The starting design is an antibody Fv directed at a DUF1871 domain-containing protein from Eubacteriales, whose sequence here may be a single domain. Every structure and binding effect described is a model prediction, not an experimental finding.

Target sequence: MDDRYFRIVDRCLLDWDVMQLFPGAPQDEYEAEAYAIAARLPDCRCESDVQQCLYEVFAAAFGELAPERDACKKTAERIWAEIKA

Starting design: VH: EVQLQESGPSLVKPSQTLSLTCSVTGDSIGNSSISWIRKFPGNKLEYMGYIPTLGGVMYHPSLKSRISITRDTSKNQYYLQLNSVTTEDTATYYCARYNLPYWGQGTSVTVSS VL: DIVLTQSPATLSVTPGDSVSLSCRASQSIELLIHWYQQKSHESPRLLIKYGKFEISGIPSRFSGSGSGTDFTLSINSVETEDFGMYFCQQILAGLKTFGGGTKLEIK

Co-folded model of the target and the binder:
């Protein structure tokens, strides 16, 4: 797993805060999701792949409370842009 | 720094409800996701369930019919209830952060007549 | 449910030996595994996070490897303080289940 990928994803998830955990929760509450996404990033070939990855990882972690796929789009675009820079 | 402390009775009779409290400090507004885990006398660990910050609990399927995990965010407290206990529920019970290595000290519970 | 199978159940060694503990998952969990040590009357202690990442304060003789379904915790030159239980935990699914444990004991 690429350490740079983890740092990018972790920052993007913290900024997104899709589950509305902050400021109350510790800043590492998305750490497992960030590692799971970062592990899949080498297999992603476009923004849509990253979007699907976000969707699947959060669905596994949060079930029916997880964001819909469309809600993942902006964060997926940001992650893709940052890994290509 | 987050600290967790379990509390509750050390002895419960069969068929009764086990009720435990996890008190969380070091996070003043209590929005942590908390897991309940128990260790049986044979050194087996069972992940009982967790409560995410936004609600909706997830329970181990074998416990789903008799477990309840709830919280009171104003007190930074999380609660475990396990109904209809038997001697097989004798264990050390832990609360832990969902995503981090912080575990409480554990509380030993014996189910015996 | 993701089932983790740890082997061996018990491992008897002499201090100074190097050992490997196995954890196998019923489906791929990528690198999403934690390893814990638990001594009698103590809470579990995290040794390795996310398959291979070191934890501050944990001796360097502990290392993790593997991915997918097969994972290994290695202890290079076991010390007397290392005897106890070792657990793997999967962290892919929200119900973060544990393996059955390996007891490391003195021969």
């Amino acid at each position: 797993m690429d350490d740079r990928y983890f740092r990018i994803v972790d920052r993007c998830l913290l900024d997104w805060d899709v589950m509305q955990l902050f400021p109350g929760a510790p800043q590492d509450e998305y750490e497992a999701e960030a590692y799971a996404i970062a592990a899949r990033l080498p297999d992603c070939r476009c923004e849509s792949d990253v979007q699907q990855c976000l969707y699947e990882v959060f669905a596994a972690a949060f079930g029916e409370l997880a964001p819909e796929r469309d809600a993942c789009k902006k964060t997926a675009e940001r992650i893709w842009a940052e890994i290509k820079a | 720094e987050v600290q967790l402390q379990e509390s509750g009775p050390s002895l419960v009779k069969p068929s009764q409800t086990l009720s435990l409290t996890c008190s969380v400090t070091g996070d003043s507004i209590g929005n942590s996701s908390i897991s309940w885990i128990r260790k049986f006398p044979g050194n087996k660990l069972e992940y009982m369930g967790y409560i995410p910050t936004l609600g909706g609990v997830m329970y181990h399927p074998s416990l789903k019919s008799r477990i309840s995990i709830t919280r009171d965010t104003s007190k930074n407290q999380y609660y475990l209830q396990l109904n209809s206990v038997t001697t097989e529920d004798t264990a050390t019970y832990y609360c832990a952060r969902y995503n981090l290595p912080y575990w409480g000290q554990g509380t030993s519970v014996t189910v015996s007549s | 449910d993701i089932v983790l199978t740890q082997s061996p159940a018990t491992l008897s060694v002499t201090p100074g030996d190097s050992v490997s503990l196995s954890c196998r998952a019923s489906q791929s969990i990528e690198l999403l595994i934690h390893w814990y040590q638990q001594k009698s009357h103590e809470s579990p202690r995290l040794l390795i996070k996310y398959g291979k990442f070191e934890i501050s304060g944990i001796p360097s003789r502990f290392s993790g490897s593997g991915s997918g379904t097969d994972f290994t915790l290695s202890i290079n030159s076991v010390e007397t303080e290392d005897f106890g239980m070792y657990f793997c935990q999967q962290i892919l699914a929200g119900l973060k289940t544990f393996g059955g444990g390996t007891k490391l004991e003195i021969k």

Numbering runs sequentially along each chain. Binder residues are marked heavy or light, and unmarked residues are the target's. The heavy chain covers the loop residues from M19 to D28, with heavy R97 forming salt bridges to D28 and E29. The light chain lies along a helix, where light Y50 hydrogen-bonds to E31, light L32 rests on Y35 and A36, and light E30 pairs with R40. On another helix, heavy Y50 and light G94 bond to the backbone of A61 and A60, respectively, while heavy P52 sits against F62. This design is the first baseline.

Modelling places heavy I29K, in CDR-H1, level with the baseline. The isoleucine only grazes G24, whereas the lysine lies against P23 and G24, and heavy Y98 gains a bond to the A61 backbone. Neither loop residue offers the lysine a counter-charge, which may be why the closer contact earns nothing.

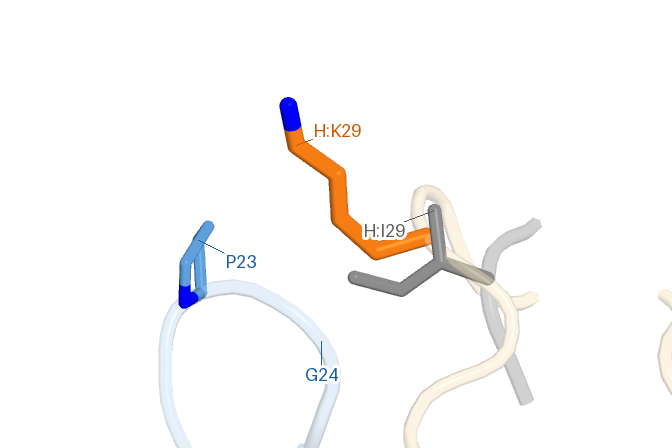
Heavy I29K beside P23 and G24, with the old side chain in gray, the new in orange and the target's residues in blue. These views use one predicted model apiece and draw its polar contacts as dashes; the discussion ignores those that don't recur across predictions.

The mutant pairing heavy G56N with light A93I is predicted to be the weaker binder. The original residues, in CDR-H2 and CDR-L3, just reach L65 and A60, respectively. The mutant has no reliable pose, so crowding by the larger side chains is only a conjecture.

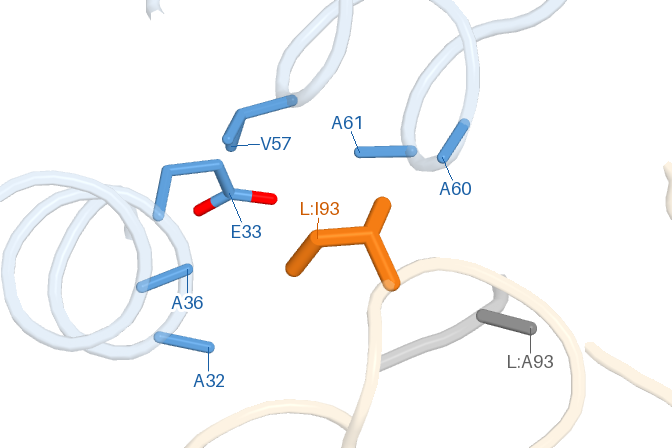
Light A93I with A32, E33, A36, V57, A60 and A61.

Heavy I29Y together with light F53K strengthens the predicted interaction, and both swaps enter the baseline. The tyrosine skims G24 as the isoleucine did, and the lysine in CDR-L2 takes over the phenylalanine's packing on Y35. A positive charge may suit this acidic target, but the contacts neither explain the gain nor assign it to one swap.

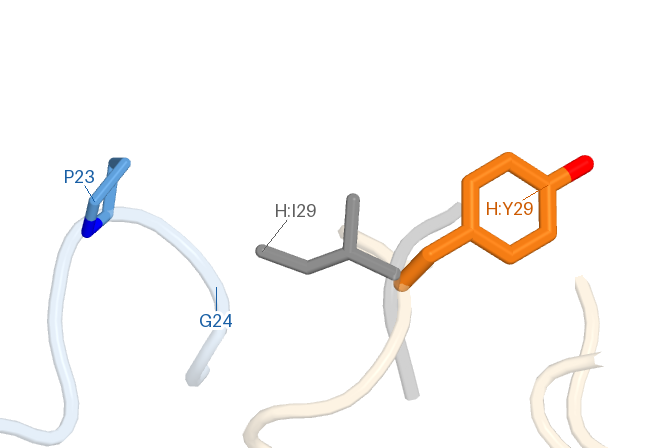
Heavy I29Y near P23 and G24.

For heavy Y98D with light G94H, the computed verdict is worse. In CDR-H3, the tyrosine bonds to the A61 backbone and leans on F62, while the aspartate keeps no stable contact and brings negative charge to an acidic surface. In CDR-L3, the histidine extends the glycine's backbone bond with A60 into bonding and packing with both A60 and A61. Heavy T53 also gains a bond to E29, but heavy Y50, heavy L54 and light K53 all lose contacts.

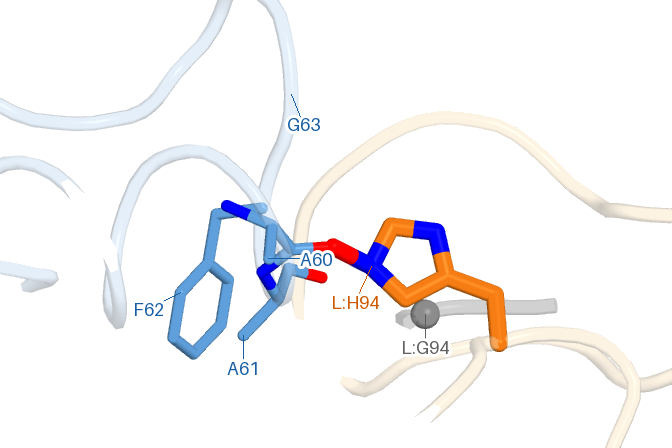
Light G94H with A60, A61, F62 and G63.

Heavy Y29S with light L32R seems, in the model, to disfavor complex formation strongly, and no trustworthy pose emerges. The tyrosine has little contact with G24 to lose, but the CDR-L1 leucine covers Y35 and A36. A long, charged arginine plausibly fits that nonpolar patch badly, though the serine may share the blame.

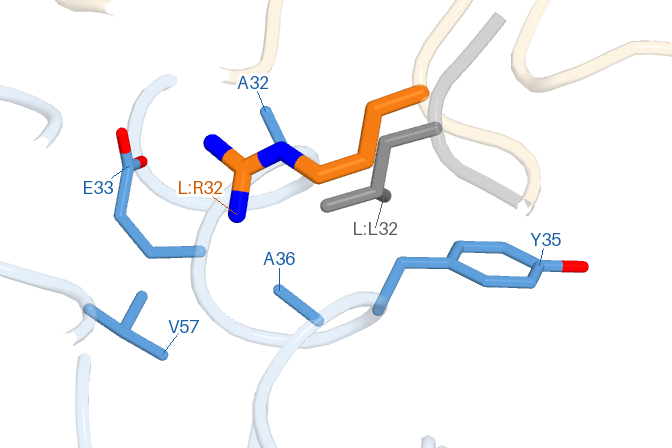
Light L32R with A32, E33, Y35, A36 and V57.

With heavy Y29F and heavy Y98R, predicted engagement likely intensifies, and both swaps are carried forward. The phenylalanine settles onto G24, which the tyrosine only brushed. The arginine gives up the bond to A61 but stays against F62, bonds to the E29 backbone and forms a salt bridge with E33. Heavy S33 gains a bond to E29, while heavy L54 leaves M19 and Q20. Arginine appears suited to a site where an aromatic ring adjoins acidic residues, although its share of the gain is not isolated.

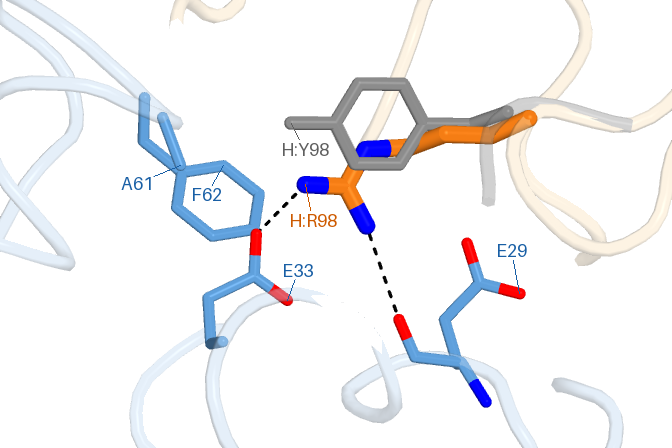
Heavy Y98R with E29, E33, A61 and F62.

Heavy L100R with light E30I is computed to bind about as well as the baseline. The CDR-H3 arginine keeps the leucine's packing on D28, adds a salt bridge to it and reaches P26. The CDR-L1 isoleucine rests on A36, forfeiting the glutamate's salt bridge with R40. Gain and loss may cancel, though other contacts also shift, including the loss of the bond from heavy S33 to E29.

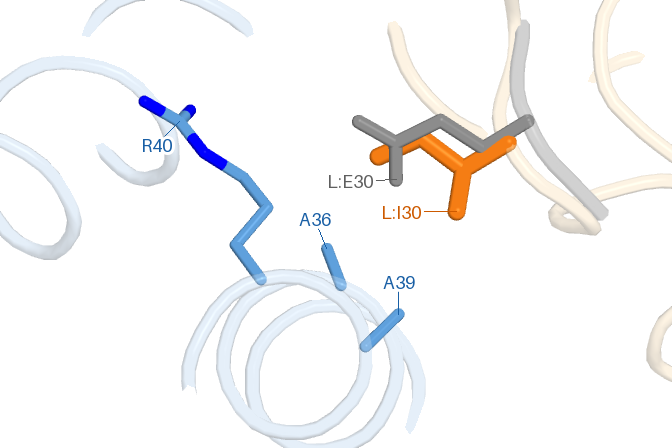
Light E30I with A36, A39 and R40.

The mutant carrying heavy N31Q and light Y50L is expected to bind more weakly. The CDR-H1 asparagine bonds to the L21 backbone and lies on G24, but the longer glutamine merely skirts G24 and A25. In CDR-L2, leucine still packs against E31 and Y35, yet cannot make the tyrosine's hydrogen bonds to E31 and the A32 backbone. Both swaps remove polar contacts, so either could be responsible.

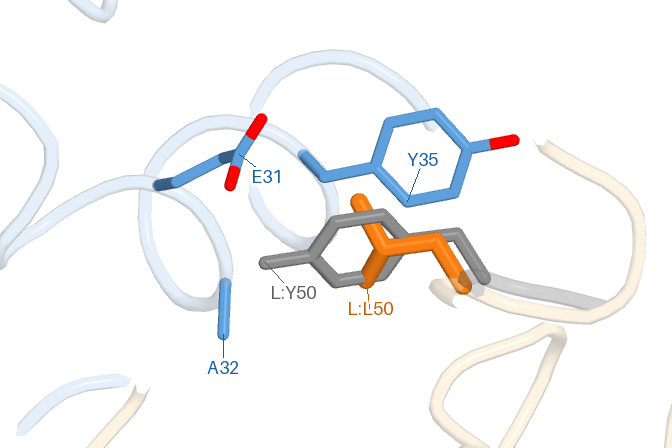
Light Y50L with E31, A32 and Y35.

Light E30F with light I91L leaves the predicted interaction essentially alone. The phenylalanine trades the salt bridge with R40 for packing on A39 and R40, and the CDR-L3 leucine remains as marginal to A32 as the isoleucine was. Since the bridge has again gone without a net penalty, it looks replaceable.

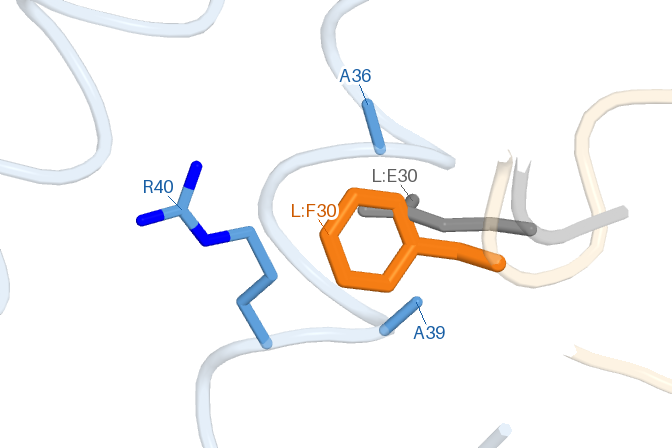
Light E30F with A36, A39 and R40.

For heavy T53F with heavy G56L, both in CDR-H2, the prediction is worse binding. The threonine nestles against M19 and L21, whereas the phenylalanine contacts G24 instead. The leucine packs on L65, which the glycine hardly reached. Heavy N31 loses its bond to L21, and heavy P52 and heavy R98 both leave F62, suggesting that the added bulk disturbs the fit.

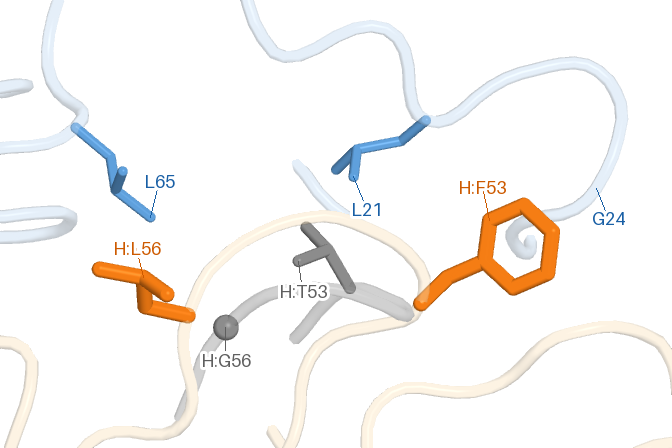
Heavy T53F and heavy G56L with L21, G24 and L65, the old binder superimposed on the new pose.

Heavy N31T with heavy G56N appears to disfavor the modelled complex. The threonine stays on G24 but lacks the original bond to the L21 backbone, and the new asparagine is no more engaged with L65 than the glycine. Heavy P52 and heavy M58 both come away from F62, so reduced cover of that ring may contribute.

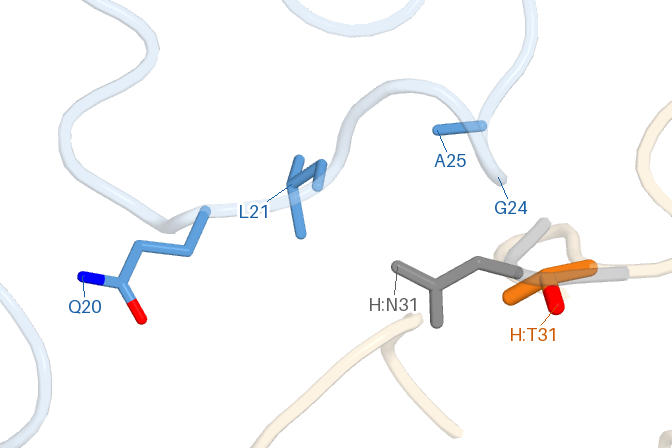
Heavy N31T with Q20, L21, G24 and A25.

With heavy N31G and light I91F, computed engagement likely fades. Glycine retains neither of the asparagine's contacts, with L21 and G24, while the phenylalanine turns a glancing contact with A32 into real packing. In CDR-H3, heavy N99 loses its bond to E29 and heavy L100 leaves D28. The larger ring may displace that loop, but the glycine's effect cannot be separated out.

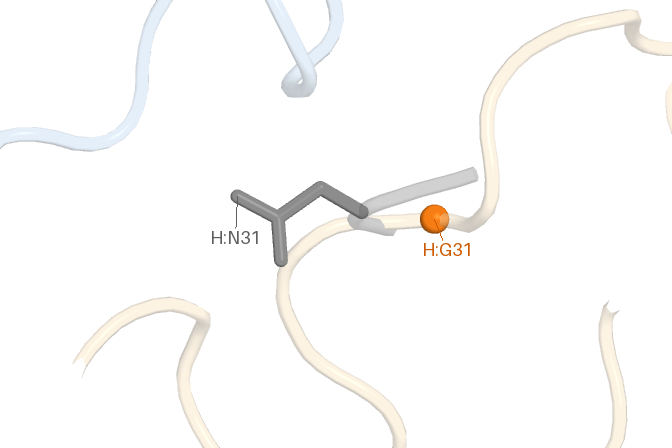
Heavy N31G, with the old binder superimposed on the new pose and no target residue near enough to draw.

On its own, heavy G56L is modelled as level with the baseline. The leucine again packs on L65 where the glycine scarcely touched, to no net benefit. This points to heavy T53F, alone or in combination, as the liability in the earlier pair. Heavy N31 loses its bond to L21 and heavy P52 leaves F62 here too, so those losses alone need not lower predicted binding.

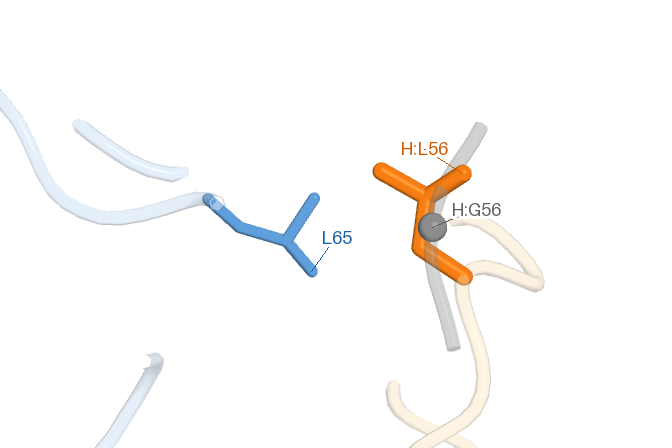
Heavy G56L beside L65.

The mutant combining heavy N99Y and light G94S is predicted to be a far weaker binder. The CDR-H3 tyrosine packs on A32 and bonds to E33, but abandons the asparagine's bond to the E29 backbone. The serine loses the glycine's backbone bond with A60 and only brushes A60 and A61. Heavy P52 and heavy M58 also leave F62. Backbone bonds demand precise spacing, and new side-chain contacts apparently do not make up for them here.

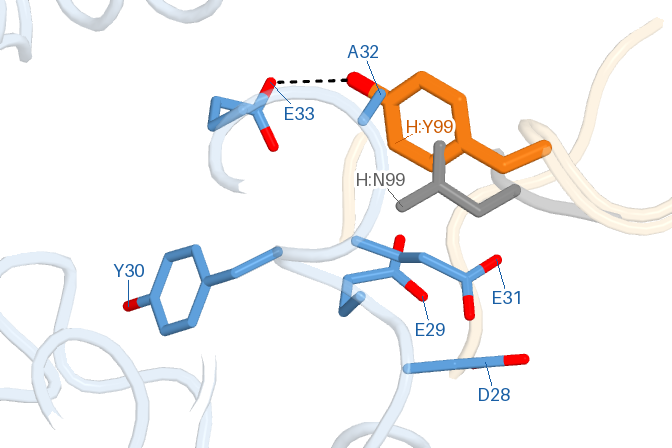
Heavy N99Y with D28, E29, Y30, E31, A32 and E33.

Heavy P52L, in CDR-H2, greatly strengthens the predicted interaction and joins the baseline. Like the proline, the leucine packs on F62. Heavy L54 regains Q20, while heavy N31 loses its bond to L21 and heavy R98 its salt bridge with E33. These changes do not account for so large a gain. Leucine may better fill the hydrophobic space between F62 and L21, or removing proline may let the loop settle differently.

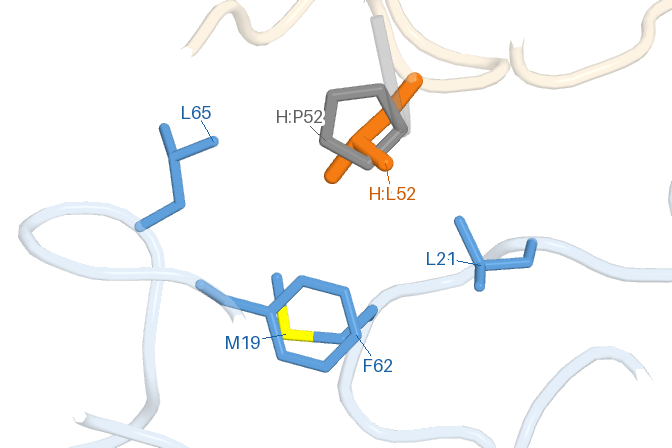
Heavy P52L with M19, L21, F62 and L65.

For heavy L54N with heavy V57T, both in CDR-H2, the computed verdict is better, and both swaps are kept. Where the leucine lay against Q20, the asparagine bonds to the M19 backbone and packs on L21. The threonine, like the valine, stays at the fringe of L65. An amide suits exposed loop backbone, making the asparagine the likelier contributor, though neither swap is tested alone.

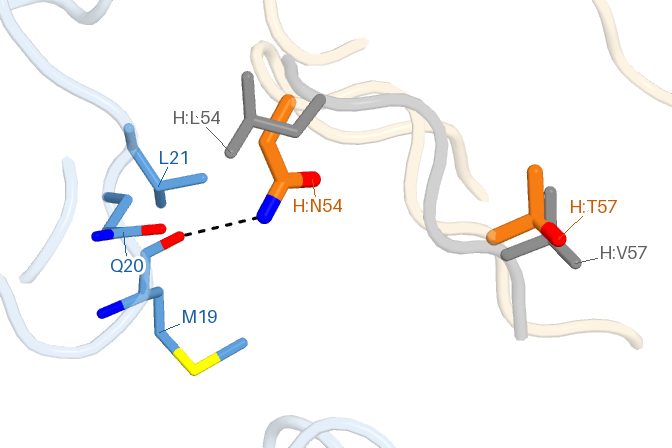
Heavy L54N and heavy V57T with M19, Q20 and L21.

This last mutant is the best design overall and is predicted to bind far better than the start, with a confidently modelled interface. It carries heavy I29F, P52L, L54N, V57T and Y98R, together with light F53K.

Final design: VH: EVQLQESGPSLVKPSQTLSLTCSVTGDSFGNSSISWIRKFPGNKLEYMGYILTNGGTMYHPSLKSRISITRDTSKNQYYLQLNSVTTEDTATYYCARRNLPYWGQGTSVTVSS VL: DIVLTQSPATLSVTPGDSVSLSCRASQSIELLIHWYQQKSHESPRLLIKYGKKEISGIPSRFSGSGSGTDFTLSINSVETEDFGMYFCQQILAGLKTFGGGTKLEIK

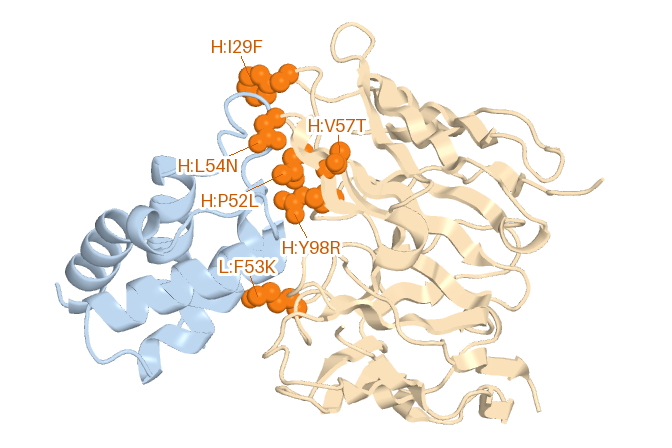
The final complex, with the target in pale blue, the binder in pale orange and the side chains that differ from the start as orange spheres.

For this target, the predictions favor hydrophobic cover of L21 and F62, supplied by heavy L52, the one gain traced to a single swap. Around it they favor compact polar residues that bond to loop backbone, with heavy T53 reaching L21 and heavy N54 reaching M19, and an aromatic heavy F29 on G24. The acidic D28 and E29 are met by positive charge from heavy R97 and heavy R98, respectively, and E29 also by hydrogen bonds from heavy S33 and heavy N99. The helix face from E31 to A36 suits the ring and hydroxyl of light Y50, a nonpolar light L32 and the long side chain of light K53. Heavy Y50 and light G94 secure the backbone of A61 and A60.

The predictions tolerate hydrophobic replacements at light E30, and show no reward for leucine at heavy G56. They argue against an acid at heavy position 98, arginine at light position 32, bulky rings at heavy positions 53 and 99, and replacing light Y50, light G94 or heavy N31, although the last has no steady contact in the final model. Each of these cautions comes from paired swaps and is correspondingly tentative.